The target is a response regulator from a Chloroflexota bacterium, possibly a single domain of it.

Target sequence: MRQRAHLPPDPGTPHLVKYILIAEDDADVAELLREVLSEHLDVATENVANGALVMDSLVARRPDLLILDIEMPGLSGLDVFDLMRNDRHWQGVPILFLTALPEKAPTANAPAGVHEIIAKPFDINSLLATVDRLMAGNRRPEIAA

Starting minibinder: MEELTEQEKRAIIAAVKYAKERNIKFSENQNLDPEYLLKEEEGRKLALKILKEFREYFAELLAKQ

Predicted complex (target, then binder):
């Protein structure tokens, strides 16, 4: 029988690049994050500066990680977090809060997804280590298949 | 009547804010005041309906991808 549970590696198959969505309304911080992440990691990045627009970006392309500030115009990062954790399509997306208000971030992980918190100002090495850890543990939902 | 979880309460508030930001109408112009939605028995029934409509809205958008 030719149908198998898995296929052998195919050298012509594209390697999927991890995708990080950055929700940050400070353009200088967003640019720094995109530069640091692109320089040190093999990732695609996109920035949105408005909390409501984060939801549009989630529809367009599910990220492997969301870096999320709490204070944004439109919806706050807390609003975005609550919407994502209440929707099966995004409840498992890892979230990194990167914020000047770390005390406002949720302290307990939700059953379906993990999050971590980094306070601004941040250390670049700590950021990269946290991003690597969150993306290494990320798995796409089984049901989405 | 089933009591709303704290997560559901926060998600309802966020969903109403999103709908206002995007000019999307859920539940046919019903009262969307968070105090009504979270505290009154009829408001809580509407709130659960809004959450369901919110999830269906994004599910439909994703199906068009």
């Amino acid at each position: 029988m030719r149908q198998r549970a898995h296929l052998p590696p195919d050298p012509g198959t594209p390697h999927l690049v991890k995708y990080i969505l950055i929700a940050e309304d400070d353009a200088d911080v967003a640019e720094l994050l995109r530069e640091v992440l692109s320089e040190h990691l093999d990732v695609a990045t996109e920035n949105v500066a408005n909390g409501a627009l984060v939801m549009d970006s989630l529809v367009a392309r599910r990220p492997d990680l969301l870096i999320l500030d709490i204070e944004m115009p439109g919806l706050s990062g807390l609003d975005v977090f609550d919407l994502m954790r209440n929707d099966r399509h995004w409840q498992g997306v890892p979230i990194l809060f990167l914020t000047a208000l770390p005390e406002k971030a949720p302290t307990a992980n939700a059953p379906a997804g993990v999050h971590e918190i980094i306070a601004k100002p941040f250390d670049i090495n700590s950021l990269l280590a946290t991003v690597d850890r969150l993306m290494a543990g990320n798995r796409r939902p089984e049901i989405a298949a | 009547m089933e009591e709303l979880t704290e997560q559901e309460k926060r998600a309802i508030i966020a969903a109403v804010k999103y709908a206002k930001e995007r000019n999307i109408k859920f539940s046919e112009n019903q009262n969307l005041d968070p105090e009504y939605l979270l505290k009154e028995e009829e408001g809580r029934k509407l709130a659960l309906k809004i959450l369901k409509e919110f999830r269906e809205y994004f599910a439909e958008l994703l199906a068009k991808q």

All structures and binding effects described here were computed, and none was measured.

## Step 1: positions 7 and 11

The binder's first helix took Q to S at position 7 and A to R at position 11. Q7 had grazed target R85 and N86, and A11 had rested against N86. Under these mutations, predicted affinity moved downward, so the starting design remained the running best. S7 made no lasting contact, while R11 reached target D82 as well as N86. Arginine beside aspartate looks sensible, and the contacts did not explain the loss.

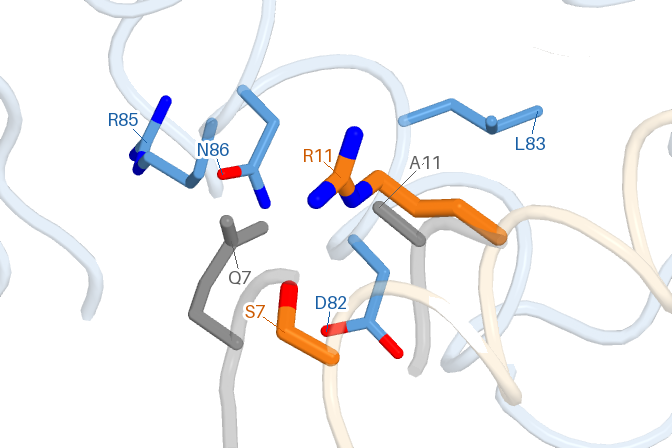
A to R at position 11 and Q to S at position 7, with old side chains gray, new ones orange, and target D82, L83, R85 and N86 blue. Here and below, any dashes link polar atoms that lie close in one sampled model; the text counts only contacts that most of the models share.

## Step 2: positions 55 and 59

The third helix took R to P at position 55 and A to D at position 59. Binder R55 had hydrogen-bonded to target N86, and A59 had brushed target H89. With this pair, the binder was predicted to bind far less avidly. No reliable bound structure emerged. Proline lacks a backbone NH and cannot replace arginine's hydrogen bond, so it may have harmed both helix and interface.

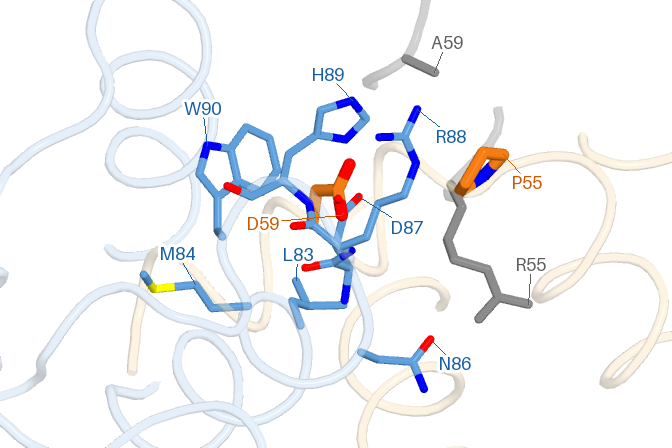
R to P at position 55 and A to D at position 59, overlaid on the earlier pose near target N86, D87 and H89.

## Step 3: positions 54 and 58

The mutations were F to Y at position 54 and F to I at position 58. Binder F54 had leaned on target L83, and F58 on target M55, V59 and W90. Relative to the running best, the modelled interaction was neither clearly stronger nor weaker, and the pair was not kept. Y54 still met L83, I58 only skimmed target V59, D87 and W90, and binder E21 picked up target A52. A smaller hydrophobe at 58 seemed tolerable, at least alongside Y54.

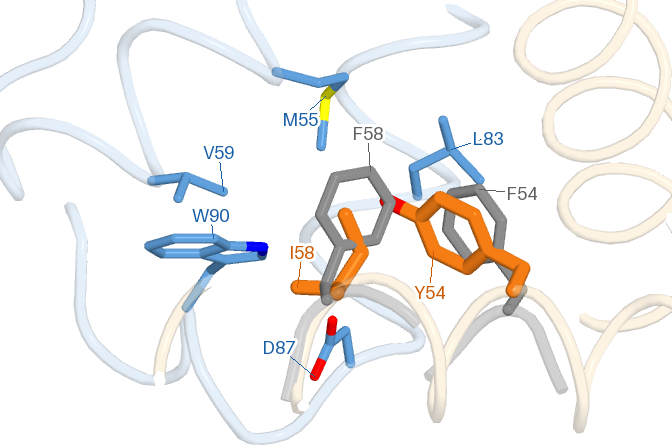
F to I at position 58 and F to Y at position 54, with target M55, V59, L83 and W90.

## Step 4: positions 14 and 55

Next came A to V at position 14 and R to Q at position 55. Binder A14 had sat against target D79 and L83, and R55 had bonded to N86. This pair was expected to weaken the complex greatly. The variant could not be placed with confidence. Branched valine may have crowded the alanine's spot, or shorter glutamine may have missed N86.

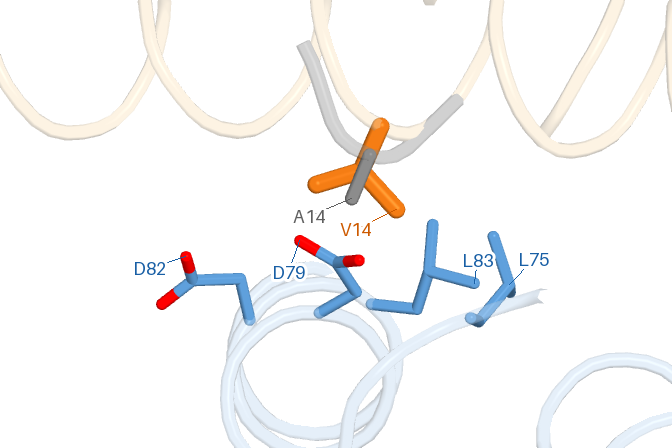
A to V at position 14, among target L75, D79, D82 and L83.

## Step 5: positions 55 and 62

R to P at position 55 returned, now with L to I at position 62. Binder R55 had bonded to target N86, and L62 had covered target V59, H89 and W90. Under these mutations, computed affinity fell steeply. The binding mode was again uncertain. The mid-helix proline, shared with step 2, was a likelier cause than swapping leucine for its isomer.

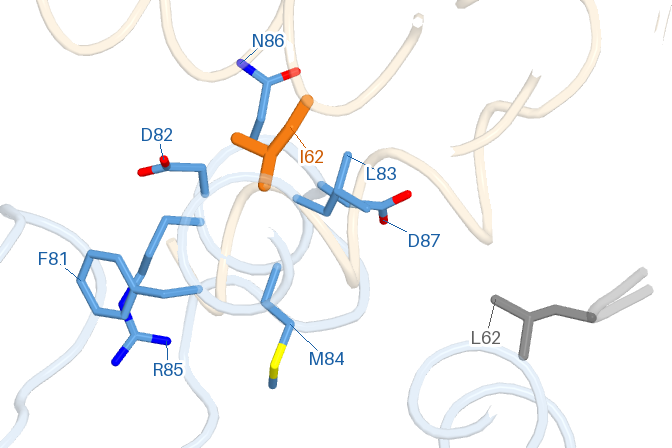
L to I at position 62, in the variant overlaid on the earlier pose, with target L83, N86 and D87 among the residues drawn.

## Step 6: positions 8, 11, 14 and 21

The binder took E to R at position 8, A to M at position 11, A to L at position 14 and E to M at position 21. On the target, E8 had grazed N86, A11 had met N86, A14 had met D79 and L83, and E21 had lain against G74 and L75. With these, the model suggested much less avid binding.

R8 had no steady partner, M11 added target D82, L14 kept the same neighbours, and M21 traded L75 for A52. Binder R10 gained a salt bridge to D79, but K17 lost its packing there and Y18 left L75. The extra bulk may have shifted the helix.

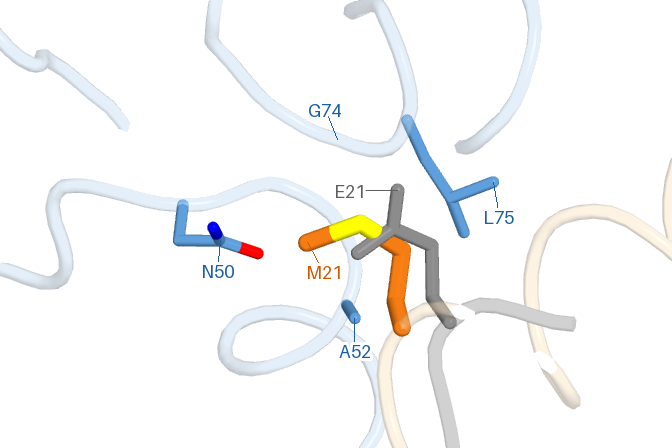
E to M at position 21, near target A52, G74 and L75.

## Step 7: positions 22 and 65

This step combined R to N at position 22 with Q to V at position 65. Binder R22 had formed a salt bridge with target D56, and Q65 had touched target V59. Relative to the running best, the predicted interaction was far weaker. N22 only brushed target A52, and V65 hardly reached V59. Short, neutral asparagine cannot make the salt bridge, which plausibly contributed.

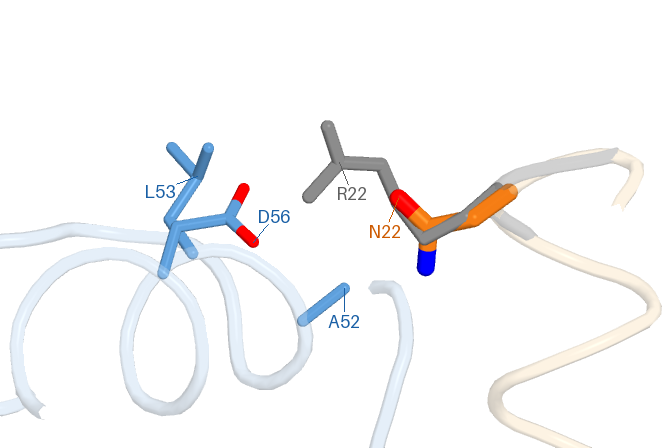
R to N at position 22, beside target A52, L53 and D56.

## Step 8: positions 14 and 54

The mutations were A to I at position 14 and F to L at position 54. Both original residues had contacted target L83, and A14 had also met D79. The pair was expected to weaken the complex severely. No dependable pose was found. After valine and leucine, isoleucine added to the suspicion that position 14 had little room, though none was tested alone.

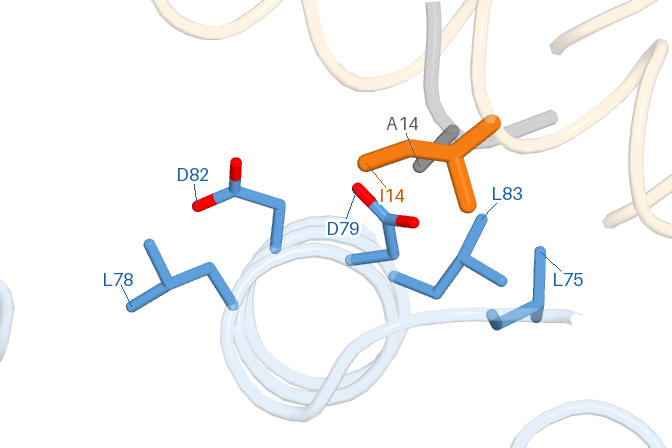
A to I at position 14, with target L75, D79, D82 and L83.

## Step 9: positions 51 and 65

Here the binder took L to N at position 51 and Q to F at position 65. L51 had lightly touched target N86, and Q65 had rested on target V59. Under this pair, predicted affinity dropped sharply. There was no trustworthy pose to inspect. Asparagine forms helices less readily than leucine, so the binder's own fold may have suffered.

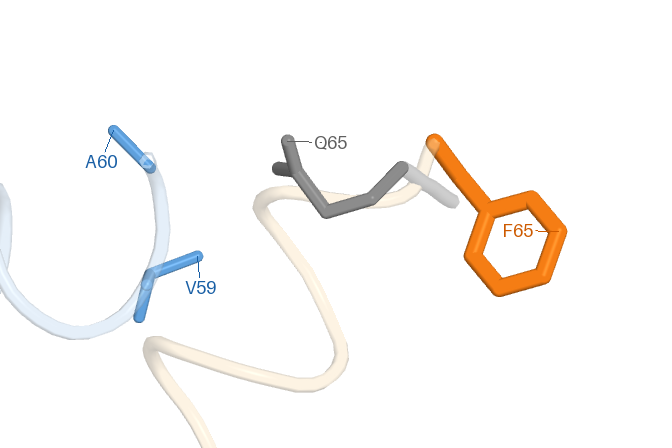
Q to F at position 65, overlaid on the earlier pose by target V59 and A60.

## Step 10: positions 8 and 58

E to L at position 8 came with F to R at position 58. Binder E8 had skimmed target N86, while F58 had covered target M55, V59 and W90. With these mutations, the modelled binder bound far less avidly. L8 remained marginal. R58 kept V59 and W90 and gained a salt bridge to target D87, but lost M55. That ion pair probably could not pay for putting a charge on a greasy patch.

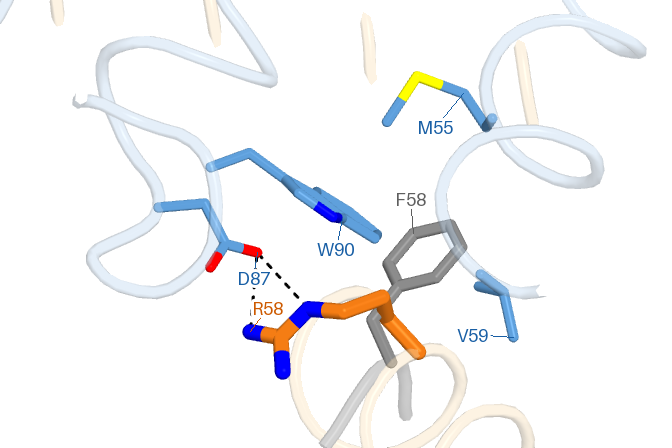
F to R at position 58, with target M55, V59, D87 and W90.

## Step 11: positions 8, 10, 11 and 17

The mutations were E to R at position 8, R to K at position 10, A to G at position 11 and K to L at position 17. Binder E8 and A11 had bordered target N86, while R10 and K17 had formed salt bridges with target D82 and D79, respectively. Relative to the running best, the computed interaction was much weaker.

K10 still touched D82, but both salt bridges vanished, and R8, G11 and L17 made only glancing contacts. Binder Y18 and R55 also lost their hydrogen bonds. Lost charge pairing and a helix-loosening glycine were both plausible causes.

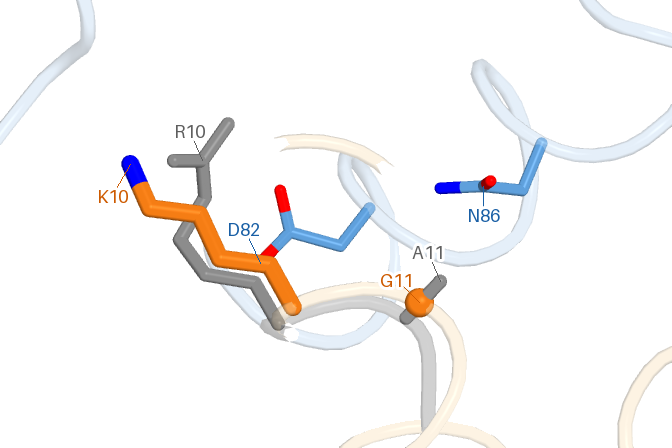
A to G at position 11 and R to K at position 10, near target D82 and N86.

## Step 12: positions 21 and 58

This step paired E to N at position 21 with F to E at position 58. Binder E21 had lain on target G74 and L75, and F58 on target M55, V59 and W90. The pair was expected to weaken the complex substantially. N21 traded L75 for A52. E58 hydrogen-bonded to W90, but lost M55 and V59 and sat close to target D87. Repulsion probably compounded the lost hydrophobic contact.

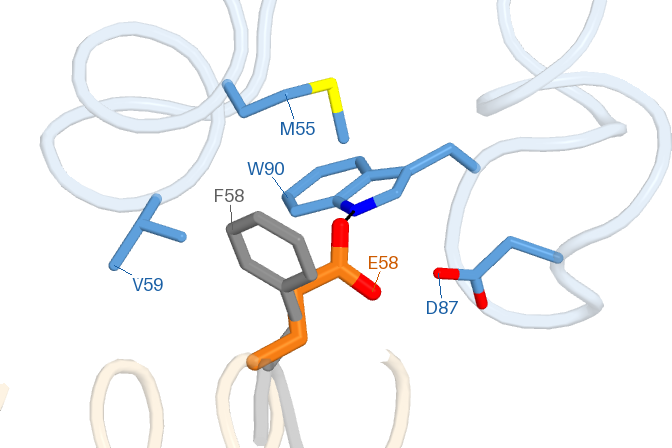
F to E at position 58, with target M55, V59, D87 and W90.

## Step 13: positions 11, 40, 61 and 62

The binder took A to K at position 11, E to T at position 40, L to Q at position 61 and L to I at position 62. A11 had met target N86, and E40, in a loop, had no regular partner. L61 and L62 had both touched target V59, with L62 also reaching H89 and W90. Under these mutations, predicted affinity moved upward, and the variant became the running best.

K11 added target D82, T40 stayed clear, and Q61 and I62 kept their predecessors' partners. Binder Y18 gained target L83 but lost its hydrogen bond to D56, R22 bonded to the backbone of target A52, and R55 settled against N86. Lysine may suit the acidic surroundings, but arginine had not helped in step 1, and no single mutation could be credited.

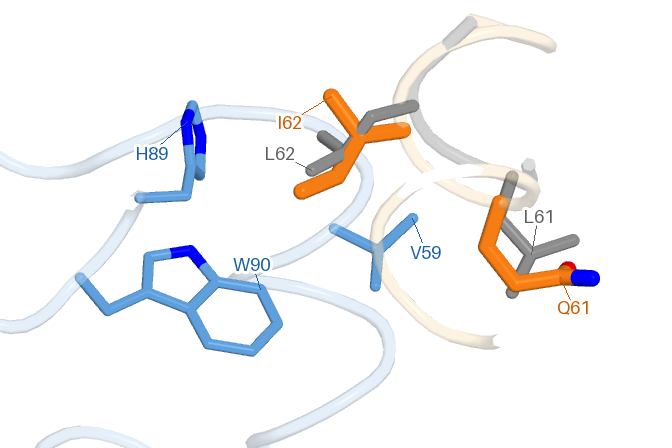
L to I at position 62 and L to Q at position 61, by target V59, H89 and W90.

## Step 14: positions 10, 17, 18 and 21

The mutations were R to N at position 10, K to Y at position 17, Y to M at position 18 and E to L at position 21. Binder R10 and K17 had paired with target D82 and D79. Y18 had covered target M55, L75 and L83, and E21 had met A52 and L75. With these, the binder was predicted to bind far less avidly. No convincing pose remained. Removing the salt bridges and the aromatic ring together probably left the helix poorly anchored.

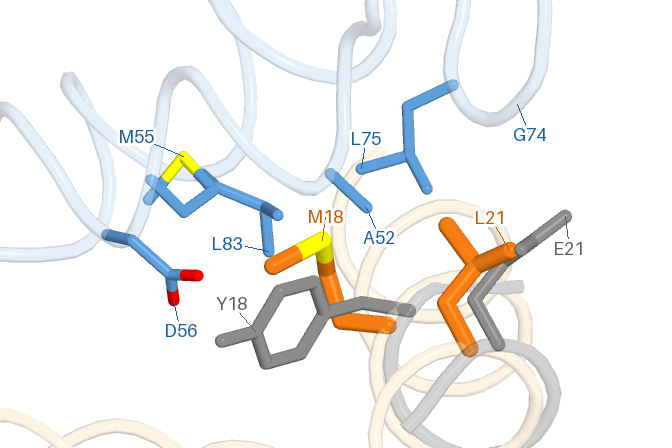
Y to M at position 18 and E to L at position 21, overlaid on the earlier pose near target A52, M55, L75 and L83.

## Step 15: positions 21 and 47

E to I at position 21 came with A to G at position 47. Binder E21 had touched target A52 and L75, while A47 had no persistent target contact. Relative to the running best, the modelled interaction was stronger, and both mutations were carried forward. I21 lay against target G74 and L75, and G47 stayed out of contact. Isoleucine plausibly suited this nonpolar spot better than glutamate, though it was not tested alone.

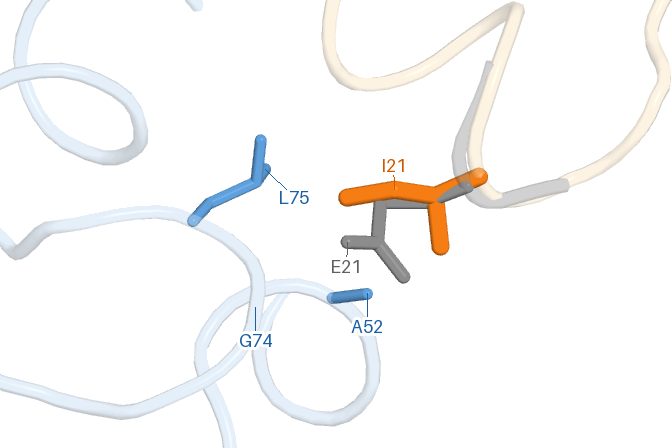
E to I at position 21, with target A52, G74 and L75.

## Step 16: positions 7 and 54

The binder took Q to S at position 7 and F to M at position 54. Q7 by now had no steady partner, and F54 had leaned on target L83. The pair was expected to strengthen the complex, and the variant became the running best. S7 made no lasting contact and M54 only grazed L83, so the contacts did not account for the gain.

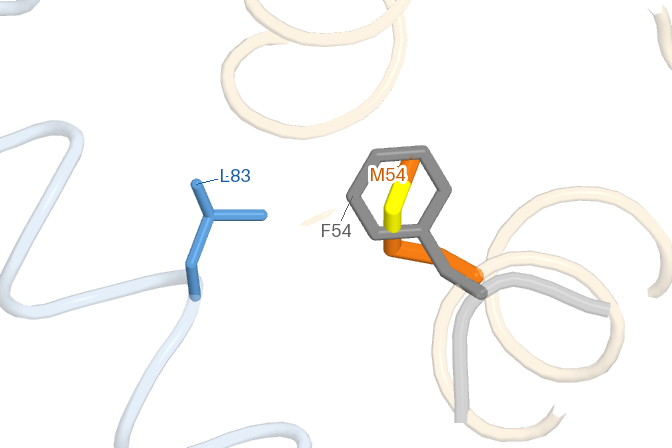
F to M at position 54, next to target L83.

## Step 17: positions 58 and 62

The mutations were F to L at position 58 and I to E at position 62. Binder F58 had covered target M55, V59 and W90, and I62 had met V59 and H89. Under this pair, computed affinity moved far downward. Both positions lost V59, and E62 sat near target D87 while still touching H89. Since isoleucine at 58 had been tolerated in step 3, repulsion from the glutamate was the likelier problem.

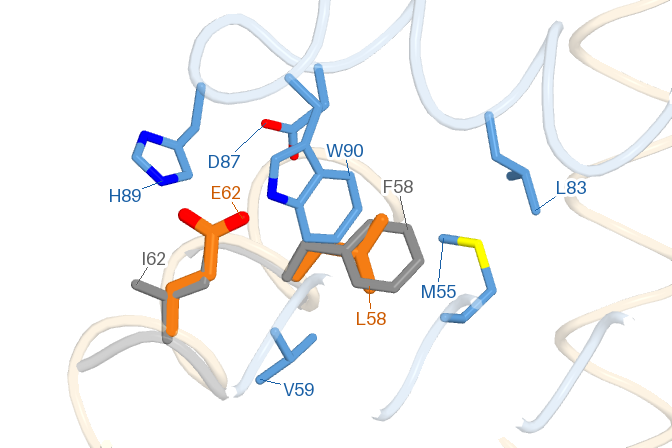
F to L at position 58 and I to E at position 62, with target M55, V59, D87, H89 and W90.

## Step 18: positions 14 and 55

A to H at position 14 was combined with R to S at position 55. Binder A14 had sat against target D79 and L83, and R55 had bonded to N86 and lain along D87. With these, the binder was predicted to bind much less avidly.

H14 hydrogen-bonded to target D79, D82 and the backbone of L78, but left L83. S55 hardly reached N86 or D87, and binder F58 lost target V59. The new bonds apparently could not offset crowding at 14, the missing arginine, or both.

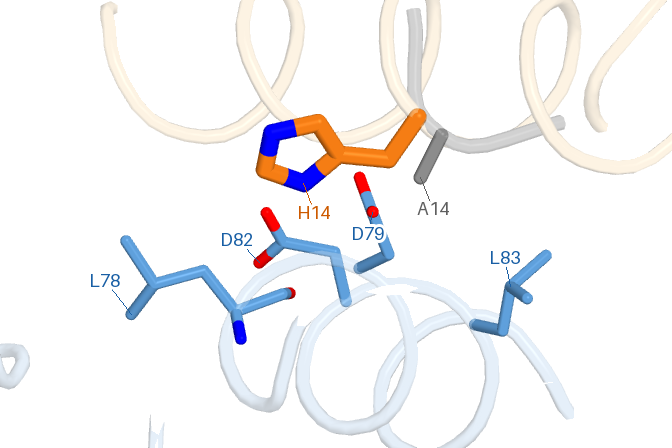
A to H at position 14, among target L78, D79, D82 and L83.

## What the predictions favor

The overall best was the design from step 16, combining the mutations of steps 13, 15 and 16. It had a confidently modelled interface and was predicted to bind far better than the start.

Final sequence: MEELTESEKRKIIAAVKYAKIRNIKFSENQNLDPEYLLKTEEGRKLGLKILKEMREYFAEQIAKQ

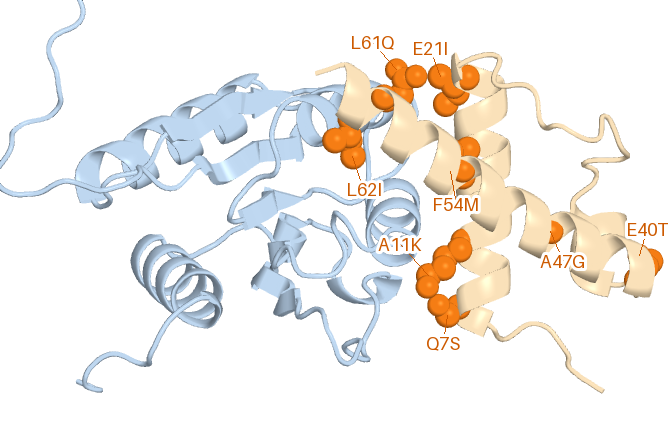
The whole final complex, with the target pale blue, the binder pale orange, and side chains that differ from the start as orange spheres.

Mutations always came in groups, so preferences at single positions were inferred. The predictions favored basic residues facing the target's acids, with binder R10 at D82, K17 at D79 and R22 at D56. Around target N86, they favored the long side chains of binder K11 and R55.

On the nonpolar surface, they favored binder Y18 over target A52, M55, L75 and L83, with I21 against G74 and L75. Hydrophobic residues suited binder positions 58 and 62, with F58 on target M55, V59 and W90 and I62 on V59 and H89. Polar Q61 and Q65 were acceptable at the edge of that patch.

They argued against anything larger than alanine at binder position 14, replacing R55 (especially with helix-breaking proline), giving up the salt bridges, a charge at 58, or an acid at 62 near target D87.